Antibody variants against a phage head-tail adapter protein

The target is the phage head-tail adapter protein from Bacillales.

Target sequence: MLYDEFPHTVKIKEEKSVSNGSGGSTKRWEVTSEFECFMDSPSSSRLVEMKQLGVSFHRDMYYPYGIEIPVKARIEFEGVEYTAAGDAEDQGGMNEIMRLPLKRV

Starting antibody Fv, with each chain numbered sequentially: VH: QVQLVQSGAEVKKPGASVKVSCKAFGYKFRFFYMHWVRQAPGQGLEWVGWIRFKTGKTNYAQKFQGRVTMTRDTSISTAYMELSRLRSDDTAVYYCARDLYYSDSFNHFGYWGQGTMVTVSS VL: DIQMTQSPSSVSASVGDRVTIACRASQSVDNYLNWYQQRPGKAPQLLIYAASLLRSGVPSRFSGSGSGTDFTLTINSLQPEDFATYYCQQSLDGPATFGGGTKLEIK

Every structure and binding outcome here comes from computational prediction, and none from measurement.

1. VH Gly26Tyr/Ser103Thr, in CDR-H1 and CDR-H3, ranks worse than the starting design, our first incumbent. VH Tyr26 gains a backbone hydrogen bond to target Asn95, but the threonine loses serine's hydrogen bond to the backbone of target Glu34. The backbone pairing of VH Lys28 with target Tyr65 also goes, and these losses may outweigh the gain.

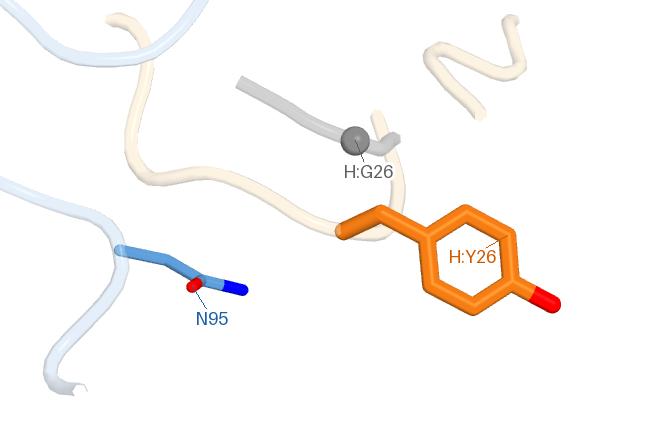
VH Gly26Tyr beside target Asn95, with the old residue in gray, the new in orange and the target in blue. Throughout, dashed lines are the polar contacts of just the one model drawn; the discussion ignores those that don't recur across predictions.

2. With VH Ser103Lys alone, predicted affinity falls sharply. The serine donates a hydrogen bond to the target's Glu34 backbone, whereas the mutant cannot be placed reliably on the target. A long, charged side chain probably does not fit where a small hydroxyl meets the strand.

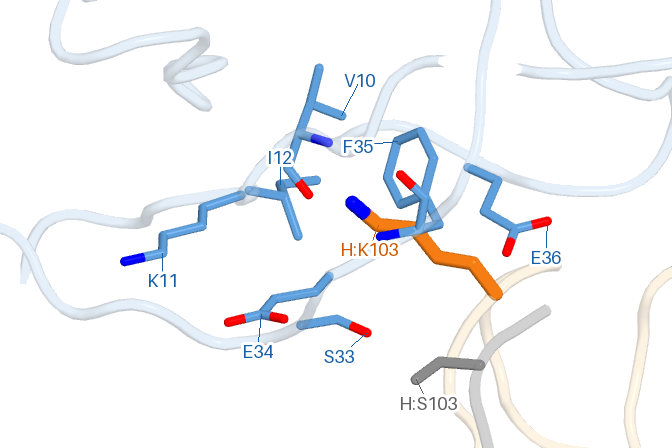
VH Ser103Lys, overlaid on the incumbent's pose, near target Ser33, Glu34 and Phe35.

3. VH Phe31Val/Tyr101Gln, in CDR-H1 and CDR-H3, ranks far worse. Valine keeps target Phe6 and Pro64 but loses Asp4. Glutamine still lies against target Ile12, Phe35 and Ile67, and adds hydrogen bonds to Ser33 and the Glu68 backbone. Elsewhere, bonds to the backbones of target Tyr65 and Val31 disappear. The new polar contacts seem a poor exchange, though neither mutation is isolated.

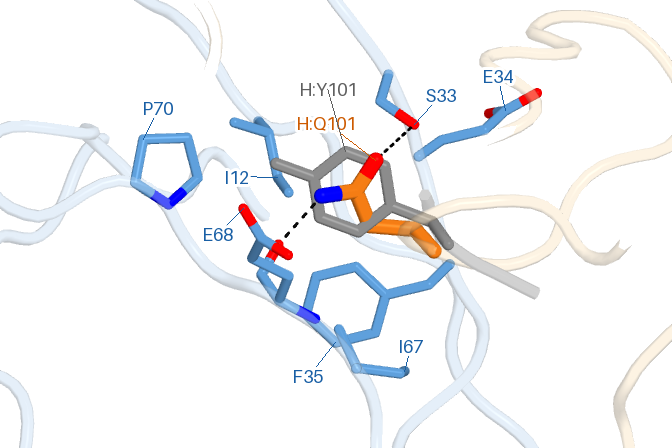
VH Tyr101Gln among target Ile12, Ser33, Phe35, Ile67 and Glu68.

4. VH Tyr27Trp/VL Ala50Asp, in CDR-H1 and CDR-L2, is predicted to destabilize the complex severely. In the incumbent, the tyrosine rests on target Gly66 and the alanine's backbone bonds to target Lys16. The mutant has no dependable pose. Extra bulk, or a carboxylate facing an acidic surface, could be responsible.

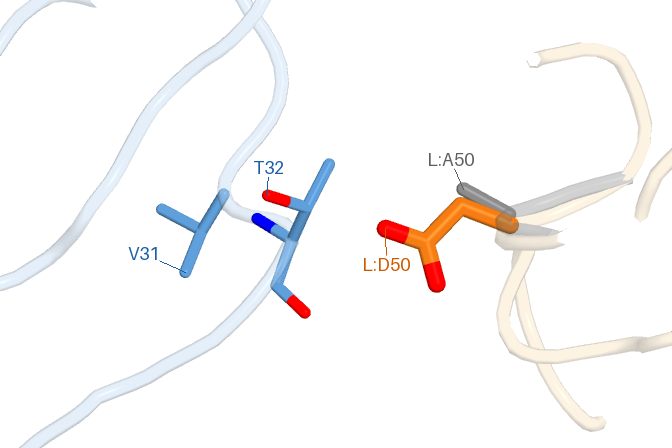
VL Ala50Asp, overlaid on the incumbent's pose, near target Val31 and Thr32.

5. Predicted affinity drops steeply for VH Phe31Tyr/Arg98Ser. The original phenylalanine contacts target Asp4, Phe6 and Pro64, while the arginine, at the base of CDR-H3, hydrogen-bonds to the target's Gly66 backbone. Serine is probably too short to do likewise, but the mutant's placement is too uncertain to show it.

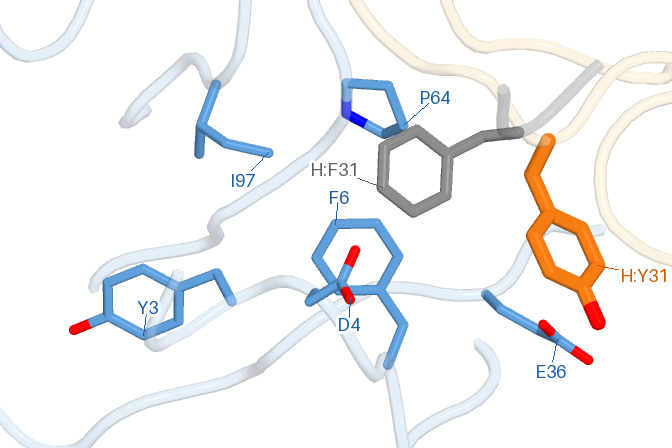
VH Phe31Tyr, overlaid on the incumbent's pose, near target Asp4, Phe6 and Pro64.

6. VH Tyr101Phe removes a single hydroxyl from CDR-H3 and ranks far worse. Both rings sit against target Ile12, Ser33, Phe35 and Ile67, so the contacts do not explain the result. The hydroxyl appears to matter even without an evident partner.

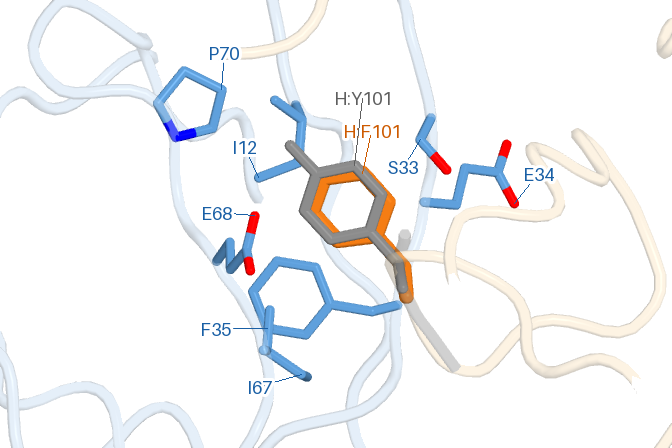
VH Tyr101Phe among target Ile12, Ser33, Phe35 and Ile67.

7. VH Lys28Ile, in CDR-H1, is predicted to destabilize the complex. Lysine forms a salt bridge with target Glu96 and pairs its backbone with that of target Tyr65. Isoleucine touches target Asn95 and Glu96 but makes neither bond, and VH Tyr27 leaves target Gly66. Branching close to the main chain may disturb the loop's fit.

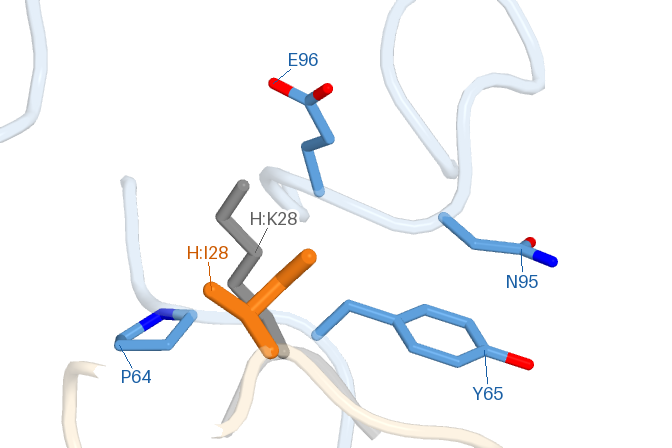
VH Lys28Ile near target Tyr65, Asn95 and Glu96.

8. The mutant VH Ser103Leu/VL Tyr49Asn ranks much worse, with no trustworthy pose. It removes the hydroxyl that bonds to target Glu34, along with a framework ring that covers target Glu14 and Thr32 and hydrogen-bonds to the former. Either loss could account for the result.

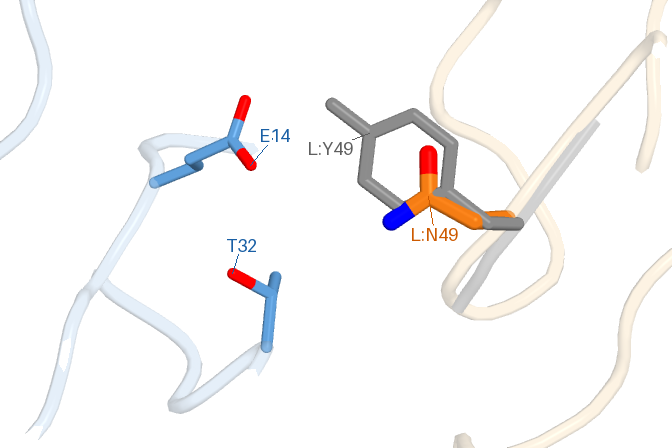
VL Tyr49Asn, overlaid on the incumbent's pose, near target Glu14 and Thr32.

9. With VH Ser105Arg, in CDR-H3, predicted affinity rises. Serine has no consistent target contact, whereas arginine reaches target Glu34 to form a salt bridge. Another appears between VH Lys54 and target Glu5. Putting a positive charge at a free position beside an acidic residue likely explains the gain. This mutant becomes the incumbent.

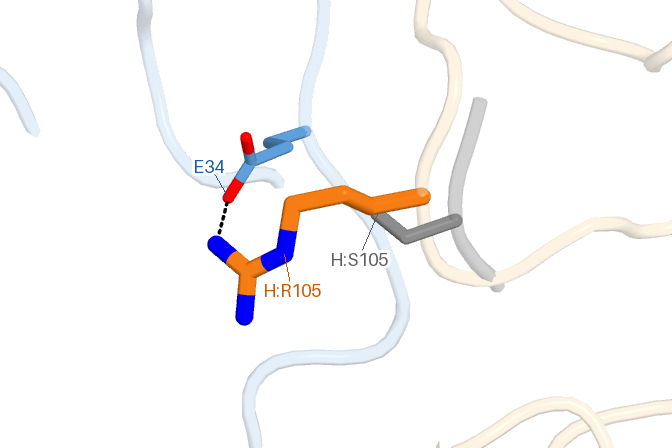
VH Ser105Arg beside target Glu34.

10. VH Lys28Ala/VL Asn31Ser ranks better, and both mutations carry forward. Alanine gives up the salt bridge to target Glu96 but still touches it, and makes the backbone bond to target Tyr65 that lysine lacks in the incumbent. In CDR-L1, serine keeps asparagine's hydrogen bond to target Glu30. The VH Lys54 bridge vanishes. Backbone fit may count for more than these charges, although the two mutations cannot be credited separately.

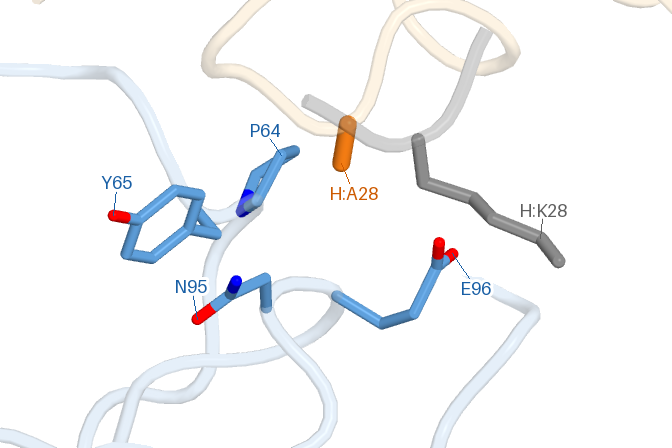
VH Lys28Ala near target Pro64, Tyr65 and Glu96.

11. VH Phe31Tyr, now alone, leaves predicted affinity about unchanged and is not kept. Either ring lies against target Phe6, Pro64 and Ile97. This tolerance points toward VH Arg98Ser as the problem in mutant 5, although the background differs.

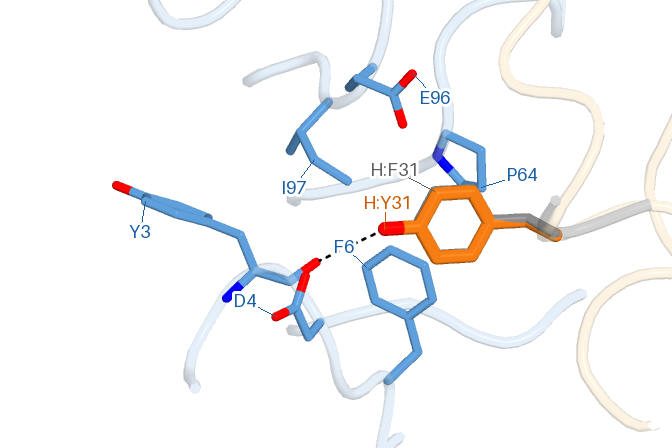
VH Phe31Tyr among target Phe6, Pro64 and Ile97.

12. VH Tyr102Pro, in CDR-H3, is predicted to stabilize the complex and joins the incumbent. Proline retains contact with target Phe35, Pro64 and Ile67, but gives up Phe6 and Glu36, including a hydrogen bond to the latter's backbone. The contacts alone do not explain the improvement. Proline may stiffen the loop in a shape that suits this hydrophobic patch.

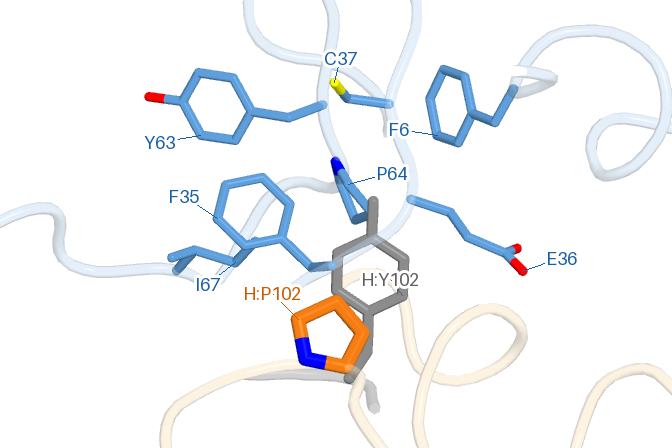
VH Tyr102Pro near target Phe35, Glu36, Pro64 and Ile67.

13. VH Lys54Val, in CDR-H2, ranks far worse. Neither side chain holds a persistent target contact, yet the pose shifts. VH Ala28 parts from target Tyr65, and VH Arg30 loses its salt bridge with target Glu96. The effect seems indirect, perhaps through loop shape or long-range attraction to the acidic target.

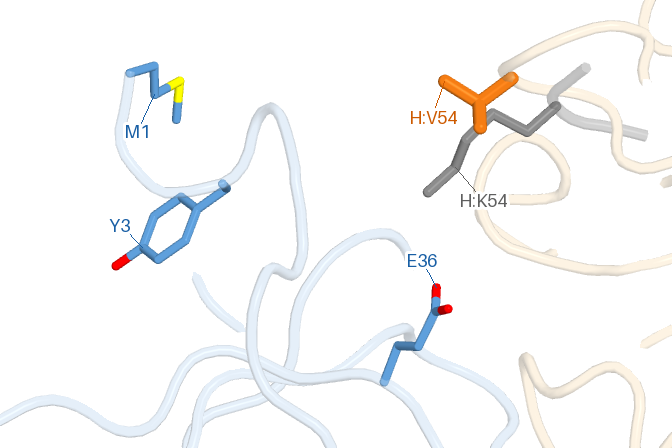
VH Lys54Val with target Met1, Tyr3 and Glu36.

14. For VH Phe106Arg/VL Tyr32Met, in CDR-H3 and CDR-L1, predicted affinity falls. The new arginine loses phenylalanine's contact with target Thr32 and bridges to target Glu34, while VH Arg105 stops doing so. Methionine touches target Thr32 but lacks tyrosine's hydrogen bond to the Val31 backbone. The pair apparently sacrifices useful contacts merely to move a salt bridge.

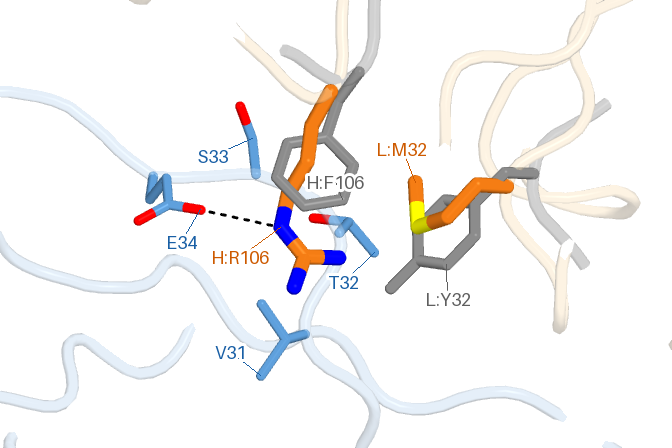
VH Phe106Arg/VL Tyr32Met along target Val31, Thr32, Ser33 and Glu34.

15. VH Ser103Thr by itself ranks about level with the incumbent, which stays. Threonine only grazes target Ser33 and Glu34, losing serine's bond to the backbone, and VL Ser31 loses its bond to target Glu30. Neither bond seems essential here, so size may better explain the result with lysine, and perhaps leucine.

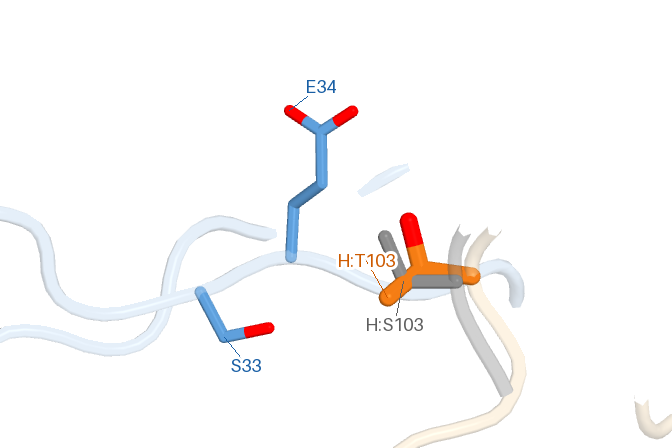
VH Ser103Thr beside target Ser33 and Glu34.

The best design overall is mutant 12, which carries VH Lys28Ala/Tyr102Pro/Ser105Arg and VL Asn31Ser. It ranks far better than the start, and its interface is predicted with confidence.

Final sequence: VH: QVQLVQSGAEVKKPGASVKVSCKAFGYAFRFFYMHWVRQAPGQGLEWVGWIRFKTGKTNYAQKFQGRVTMTRDTSISTAYMELSRLRSDDTAVYYCARDLYPSDRFNHFGYWGQGTMVTVSS VL: DIQMTQSPSSVSASVGDRVTIACRASQSVDSYLNWYQQRPGKAPQLLIYAASLLRSGVPSRFSGSGSGTDFTLTINSLQPEDFATYYCQQSLDGPATFGGGTKLEIK

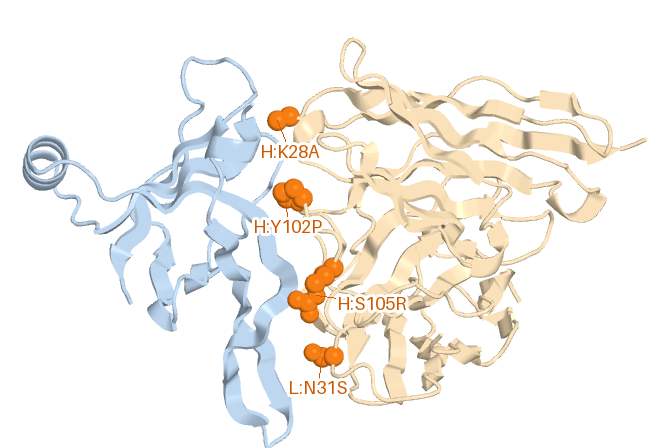
The final complex, with the target pale blue, the binder pale orange and side chains that differ from the start as orange spheres.

What does this target want from a binder? The predictions favor a CDR-H3 that covers target Ile12, Phe35, Pro64 and Ile67, with tyrosine at VH 101 and proline at VH 102. Along the target strand from Val31 to Glu34, they favor a small residue at VH 103 and arginine at VH 105, with VH Phe106 and VL Tyr32 retained. In CDR-H1, either phenylalanine or tyrosine serves at VH 31, and alanine at VH 28, tested alongside VL Ser31, allows backbone pairing with target Tyr65. VH Arg98 and VL Tyr49 look worth keeping, though that evidence comes from double mutants.

The predictions argue against long side chains at VH 103, isoleucine at VH 28, valine in place of VH Lys54, and even the conservative change to phenylalanine at VH 101. More tentatively, they discourage adding an acidic residue near this glutamate-rich face, or a second arginine that competes for target Glu34.